# Reading a nanobody interface on acyl-ACP thioesterase

The nanobody studied here covers a patch of strands and loops on an acyl-ACP thioesterase from Eubacteriaceae. Methionines and other nonpolar side chains share this surface with lysines, arginines and a glutamate. All structures and outcomes below reflect how a computational model sees the interface, and none was measured in a laboratory.

Target sequence: MEERLDESRVFYQDQKIYTYDCLQNYCASPVSVLNYFQEIALEHSAALNAGPYELDQMHLAWMVVKYHIDILEYPRFLQTVRVGTWAGAAQGFIANRGFVLKDLDGKVLANGQSHWMMMDFDKQHIVRVSDEAINEVYQFKDENEKYKIPRLKRVSEWDGNREFTVRYLDIDYNGHVNNVRYLAWAVETIPPEMIAEVEVASFDILYKEQAKFGDVISAKFKAVQPNVYRVDIDSSDGQLLCQIGMTLRPTSKRPNHEG

Starting nanobody: QVQLQESGGGLVQPGGSLRLSCAASGFESDFFIESWVRQAPGEGREWVSDITSIESKTFYADSVKGRFTIARDNVKNTLYLLMDSLKSDDTAVYYCARIDEDDESYGRLDYAHWGQGTQVTVSS

The predicted pose of the binder on its target:
Amino acid sequence: MEERLDESRVFYQDQKIYTYDCLQNYCASPVSVLNYFQEIALEHSAALNAGPYELDQMHLAWMVVKYHIDILEYPRFLQTVRVGTWAGAAQGFIANRGFVLKDLDGKVLANGQSHWMMMDFDKQHIVRVSDEAINEVYQFKDENEKYKIPRLKRVSEWDGNREFTVRYLDIDYNGHVNNVRYLAWAVETIPPEMIAEVEVASFDILYKEQAKFGDVISAKFKAVQPNVYRVDIDSSDGQLLCQIGMTLRPTSKRPNHEG
Amino acid sequence: QVQLQESGGGLVQPGGSLRLSCAASGFESDFFIESWVRQAPGEGREWVSDITSIESKTFYADSVKGRFTIARDNVKNTLYLLMDSLKSDDTAVYYCARIDEDDESYGRLDYAHWGQGTQVTVSS
Repeated sequence: MEERLDESRVFYQDQKIYTYDCLQNYCASPVSVLNYFQEIALEHSAALNAGPYELDQMHLAWMVVKYHIDILEYPRFLQTVRVGTWAGAAQGFIANRGFVLKDLDGKVLANGQSHWMMMDFDKQHIVRVSDEAINEVYQFKDENEKYKIPRLKRVSEWDGNREFTVRYLDIDYNGHVNNVRYLAWAVETIPPEMIAEVEVASFDILYKEQAKFGDVISAKFKAVQPNVYRVDIDSSDGQLLCQIGMTLRPTSKRPNHEG
Repeated sequence: QVQLQESGGGLVQPGGSLRLSCAASGFESDFFIESWVRQAPGEGREWVSDITSIESKTFYADSVKGRFTIARDNVKNTLYLLMDSLKSDDTAVYYCARIDEDDESYGRLDYAHWGQGTQVTVSS
């Protein structure tokens, strides 16, 4: 079903694709796409005088619950794209945020949805994000159907695992593991022999617990269908940190690609 | 069918301890918030404690803070309330309640799913 987006509500920024965004194929990685969306959400909130600094002064913080992202076409090195975000519906304790990535001609390259909750650390409670005060800042609007990010199926038998140490450079400005690192660890579970032949078409991420600096996490993986991967990321003591689903597709060849 | 089933209530003397359990089954969506709520005879419902799915943050009503502990076993899909230093004022039917990630909620005591309750009686 084709979605109609009210462009007047979308907060856009231009993003040029640089070498540090790219994989070996000169295209942005799926981790880079998630980074662009994470960053534009912060910039949008800052533009509303409700960025991380303002919220911290009020003893408030947003916490991402889940992402669902579809990547239709990866942007290429030196391409300039438009990254867009908007505040969606707010329903009790959950706020929705949408994302779009477009080329300069308006072609959609990627889109996504996310769920967020807000914590009040002074009053020690979960904030009802549909409250009038929060709604007045973000002007949440049910302009789209409520998007439900489906539950990832539980996996009881795994094909294997990969271990990663949580390193200093995995920690971002807020003192926590950067939320995109979990996707990066999940991508590393894709078999090396496939890496040149496939790309991530879509992913789901469900955040449960924070990884801790210096821990050795285990990314357990299973190919539940030929091109569908499930990854659970556990701490060394067996605590579930994050659940990820990835759908892969064959790398497409463009009509103008020299071969 | 979705179900929340409490157990572990009973009769206990003041100063005693109980552990309540709430087994969840049949849910297709992950929980977002799970809670304990109690109702004393002739009273309205009183929120007791919450736990969130993200980072297992816990919150307590002032009347129980320091005496009650909420916890969750994600493998067994079971919520617990460990009650210590029980007082006669803690006598109530205790309900577990839940909001899933997809549920609409308007605040505490407005949960989408409720158990049938378990009786806790504190008397000498």

Residues are numbered sequentially along each chain, without an antibody numbering scheme. Every swap is made in the nanobody and judged against the current lead, the best design up to that point.

## 1. D30N

What happens when the CDR1 aspartate becomes its neutral counterpart, asparagine?

Predicted binding is weaker with D30N, and the starting design stays. D30 forms a salt bridge with target K208, which an amide cannot reproduce. The lost charge is a plausible cause, though the variant cannot be placed reliably enough to inspect its contacts.

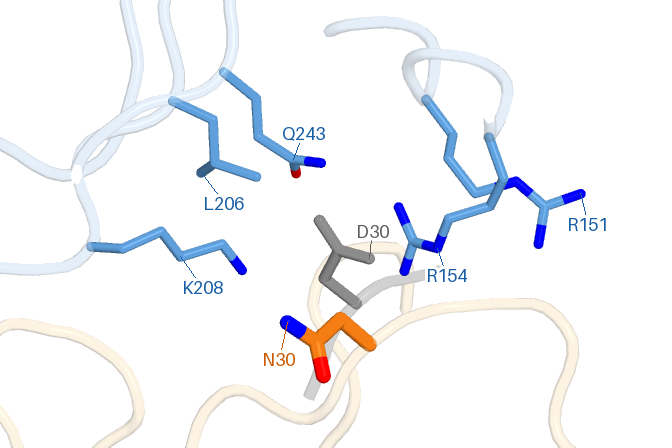
D30N beside target R151, L206 and K208, with the old side chain gray, the new one orange and target residues blue. The close-ups each come from a single predicted structure, whose polar contacts are dashed; a bond that most other predictions lack is treated as absent in the text.

## 2. E101T

How does threonine compare with glutamate at this CDR3 position?

E101T lowers predicted affinity and is dropped. E101 pairs with K66 on a target strand, and threonine is both shorter and uncharged. The new binding geometry is uncertain, so blaming the missing salt bridge is an inference.

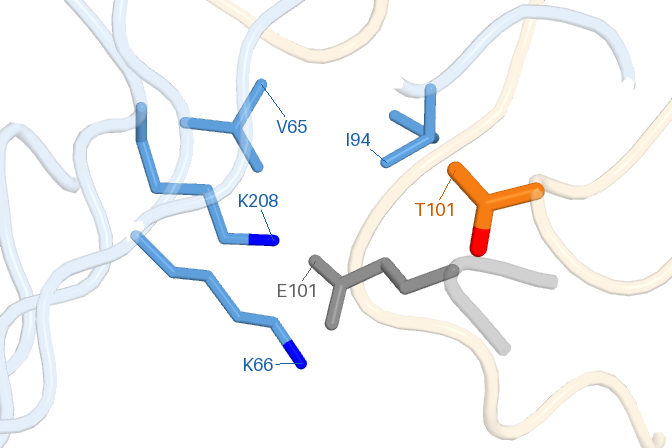
E101T near target V65, K66 and I94.

## 3. K57I

What follows from exchanging a CDR2 lysine for isoleucine?

K57I is predicted to bind more tightly and becomes the current lead. Lysine rests against target M119, whereas isoleucine meets both M119 and M63. A branched hydrocarbon probably suits these methionines better than a charged chain does.

Elsewhere, binder D30 gains a salt bridge to target K66 and contact with L206, while binder F31 reaches target M117. Binder F32 leaves target I94 and M117, and binder D102 leaves target K148.

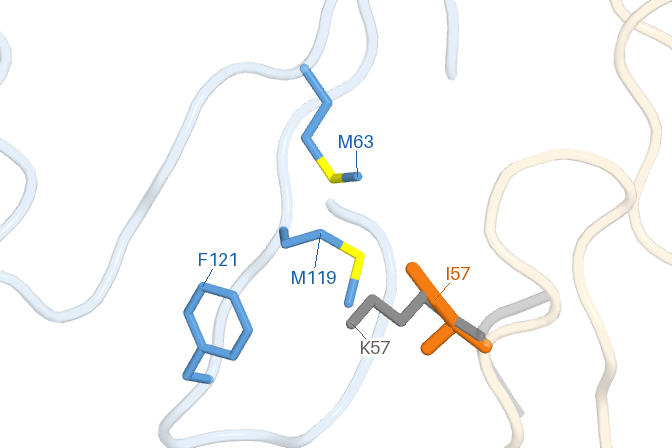
K57I with target M63 and M119.

## 4. E101R

What if position 101 carries arginine?

Predicted affinity falls sharply, so E101R is set aside. In the current lead, E101 bridges to target K66 and lies against I94. Arginine would put a positive charge near that lysine, suggesting repulsion, although the model settles on no dependable arrangement.

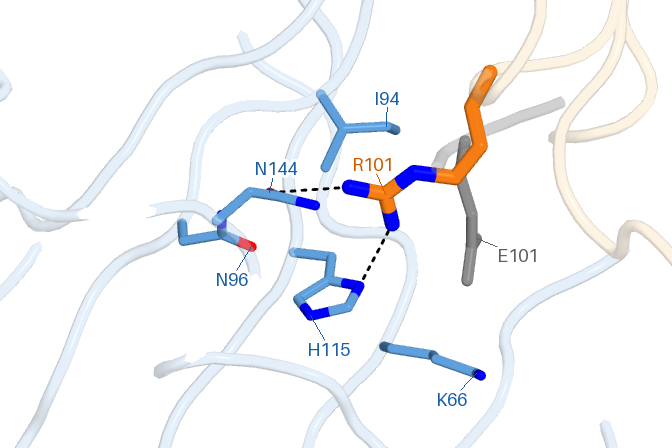
E101R near target K66, I94 and H115.

## 5. E101K

Does lysine behave differently at the same site?

E101K is also strongly disfavored by the calculation and is discarded. What replaces the glutamate's contacts with target K66 and I94 is unclear, because the predicted complex is unreliable. With a neutral residue costly and both positive ones very costly, this site appears to need negative charge.

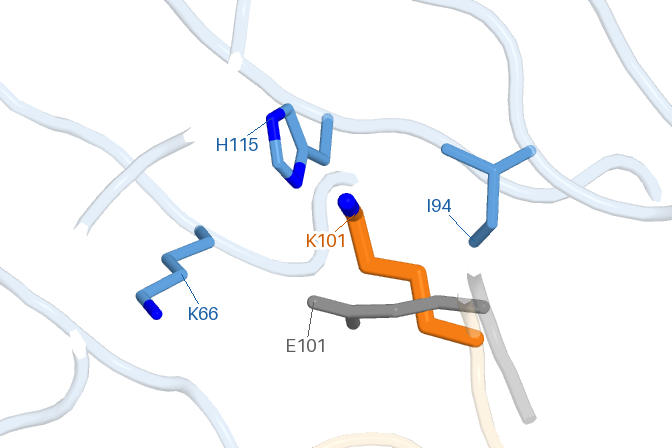
E101K beside target K66, I94 and H115.

## 6. S29F

How does an aromatic ring fare in place of a small CDR1 serine?

S29F leaves predicted binding about the same and is not adopted. Serine and phenylalanine alike only graze target R151, so the added nonpolar surface seems to find nothing to cover.

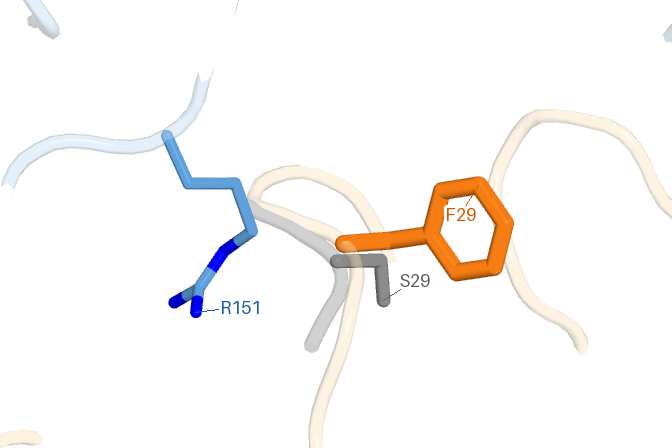
S29F and target R151.

## 7. I99V

What does trimming one carbon from this CDR3 isoleucine do?

I99V is superior by the score and joins K57I in the current lead. Both side chains sit against F93 in a target loop, and binder E101 loses its contact with target I94. These contacts do not explain the gain.

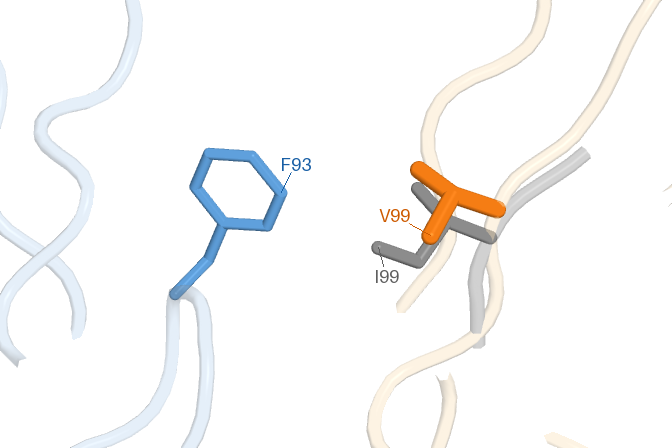
I99V next to target F93.

## 8. D30E

Suppose position 30 keeps its charge but grows longer: what changes?

D30E is predicted to bind more weakly, so aspartate stays. D30 now forms salt bridges with target K66 and R151. Glutamate still touches target R151 and L206 but bridges only to K66, while binder F31 gains contact with target V65. Read alongside D30N, this suggests that both charge and reach matter.

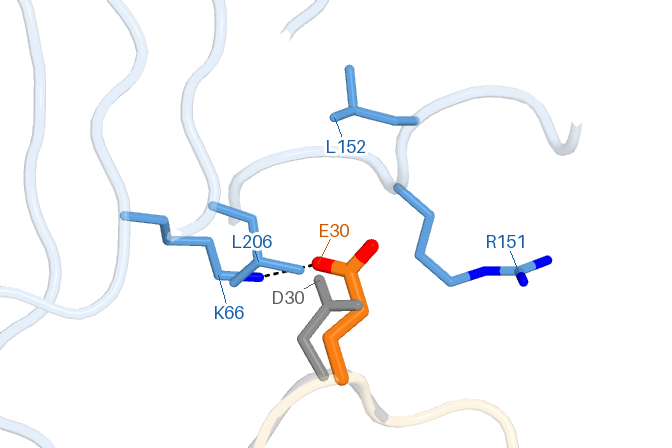
D30E among target K66, R151 and L206.

## 9. E55R

What is the effect of reversing this charge in CDR2?

Predicted affinity rises, and E55R is carried forward. The glutamate hydrogen-bonds to target Q210 but sits close to the similarly charged E209. Arginine gives up that bond, adds one to the backbone of target V64 and reaches M117. Packing against target M63 and Q210 persists, as does the backbone-to-backbone bond with K208. Relief of repulsion and the new contacts may both contribute.

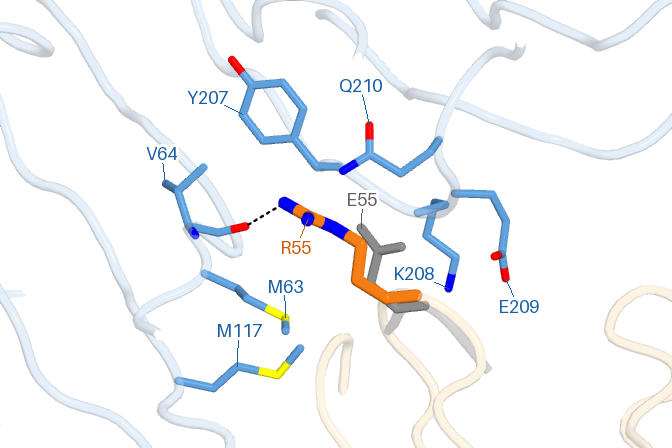
E55R with target M63, V64, M117, E209 and Q210.

## 10. I54L

Does it matter where this CDR2 side chain branches?

It does: I54L is inferior by the score and is not kept. Isoleucine nestles against target V65, M117 and Y207, all on strands. Leucine keeps V65 but trades the others for L206 and K208, and binder R55 also loses target M117. Since the two isomers are similarly hydrophobic, shape is the likely difference.

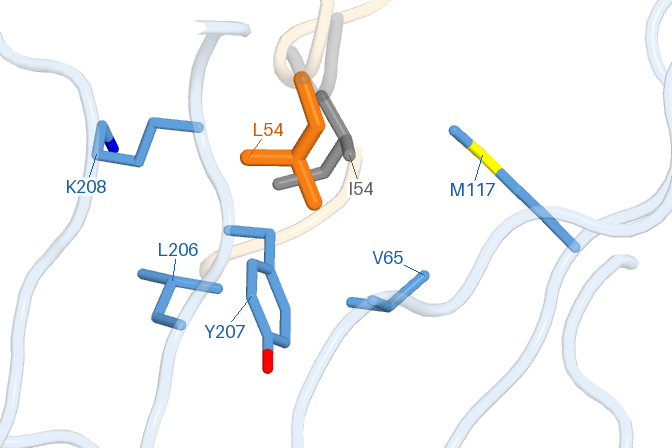
I54L among target V65, M117, L206, Y207 and K208.

## 11. S29E

How does an acid fare at position 29?

With S29E, predicted binding is weaker, and serine remains. Where serine merely brushes target R151, glutamate forms a salt bridge with target K148. However, neighboring binder E28 loses its own bridge to R151. The exchange may be a poor one, especially as pairing charges means stripping away some of their water.

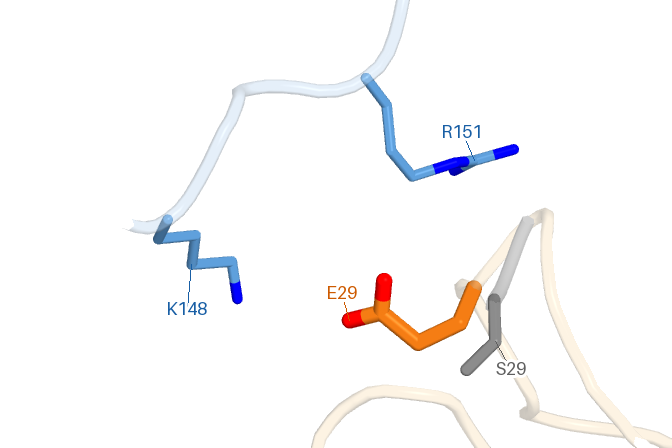
S29E near target K148 and R151.

## 12. Y106E

What comes of replacing a CDR3 tyrosine with glutamate?

Predicted affinity is essentially unchanged by Y106E, so the current lead stands. Tyrosine leans on target R128, while glutamate hardly reaches it. No salt bridge appears, a reminder that nearby opposite charges need not pair.

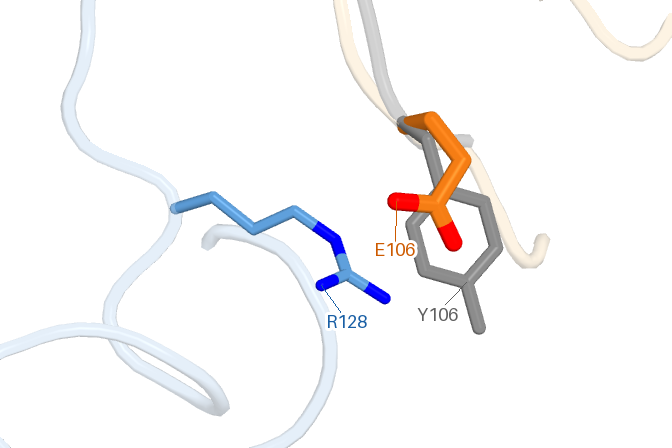
Y106E and target R128.

## 13. S53F

What happens when serine 53 in CDR2 gives way to phenylalanine?

The calculation disfavors S53F, and it is dropped. The ring turns a glancing contact with target K208 into real packing, but binder F31 loses target F93, I94 and M117. The local gain appears to cost more valuable nonpolar contacts in the neighboring loop.

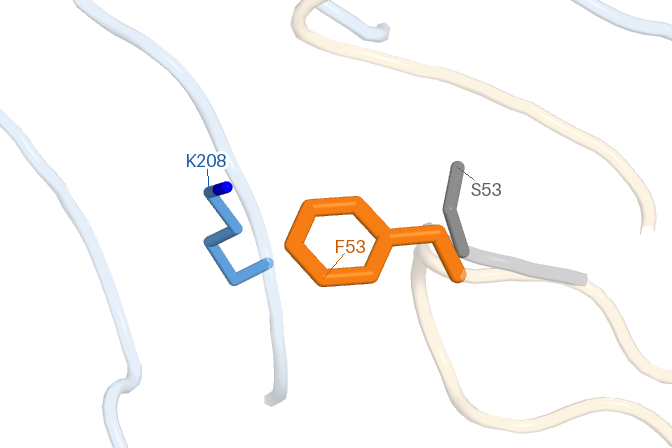
S53F beside target K208.

## 14. E104S

How much does it matter if glutamate 104 in CDR3 shrinks to serine?

E104S is about level by the score and is not taken up. Glutamate only skims target Q91 and R128, and serine makes no lasting contact, so there is apparently little to lose.

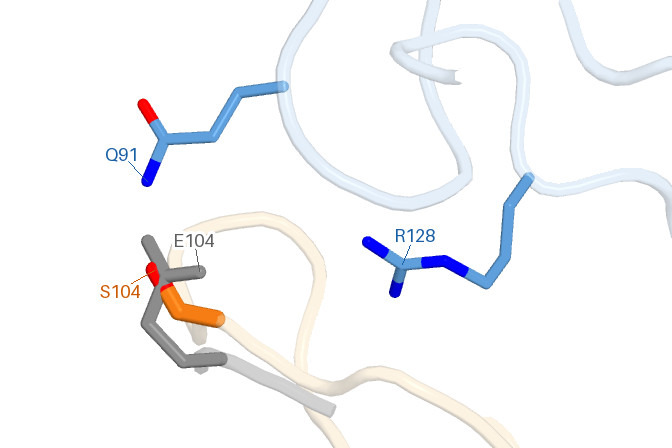
E104S near target Q91 and R128.

## 15. F31V

How does valine compare with phenylalanine at position 31 in CDR1?

Predicted binding is stronger with F31V, which enters the current lead. The ring touches target F93, I94 and M117, whereas valine sits against V65 and F93. Binder R55, E101 and E104 gain contacts with target E209, I94 and Q91, respectively.

There are losses too: the salt bridges from binder E28 to target R151 and from binder D30 to target K66, and the hydrogen bond from binder R55 to target V64. The smaller residue may let the loops settle better overall, but no single contact accounts for the result.

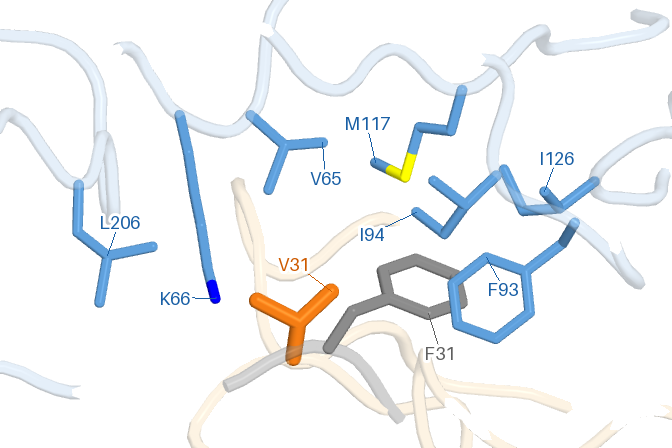
F31V among target V65, F93, I94 and M117.

## 16. F32M

What if the adjacent phenylalanine becomes a flexible methionine?

F32M is predicted to bind far more weakly and is rejected. F32 makes only faint contact with target F93, while methionine reaches I94 and M117. Binder V31 then loses target V65 and F93, and binder D30 loses target L206 while regaining its bridge to K66. Binder T52 and N74 pick up target M119 and L240, respectively. One interpretation is that the ring supports the shape of CDR1, positioning its neighbors.

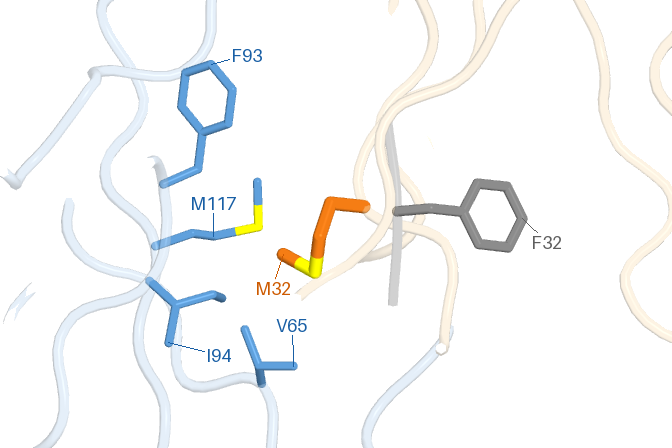
F32M with target V65, F93, I94 and M117.

## The resulting design

The best design of the series carries F31V/E55R/K57I/I99V. Its predicted binding is far stronger than that of the start, and its interface is modelled with confidence.

Final nanobody: QVQLQESGGGLVQPGGSLRLSCAASGFESDVFIESWVRQAPGEGREWVSDITSIRSITFYADSVKGRFTIARDNVKNTLYLLMDSLKSDDTAVYYCARVDEDDESYGRLDYAHWGQGTQVTVSS

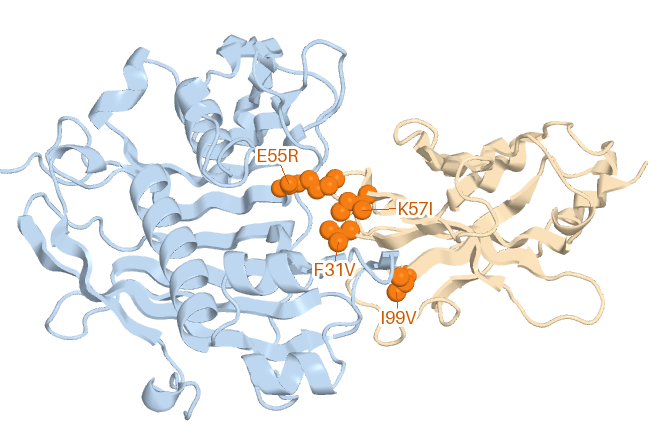
The whole final complex, with the target pale blue, the binder pale orange and the side chains of F31V/E55R/K57I/I99V as orange spheres.

## What this target wants from a binder

The predictions favor compact, branched side chains over the nonpolar patch: binder V31 on target V65 and F93, binder I54 on target V65, M117 and Y207, binder I57 on target M63 and M119, and binder V99 on target F93. Binder I33, T52 and F59 cover target I126, though no trial tests them.

Charge preferences are local. The calculation favors glutamate at binder position 101 facing target K66, aspartate at 30 facing target R151, and arginine at 55 beside target E209. In the final model, that arginine also hydrogen-bonds to target N179.

The predictions argue most strongly against a positive charge at binder position 101 and methionine in place of F32. They also disfavor neutralizing D30 or E101, lengthening D30, and placing leucine at 54, phenylalanine at 53 or glutamate at 29. Binder positions 104 and 106 tolerate the swaps tried. Any new contact should be weighed against those it displaces elsewhere.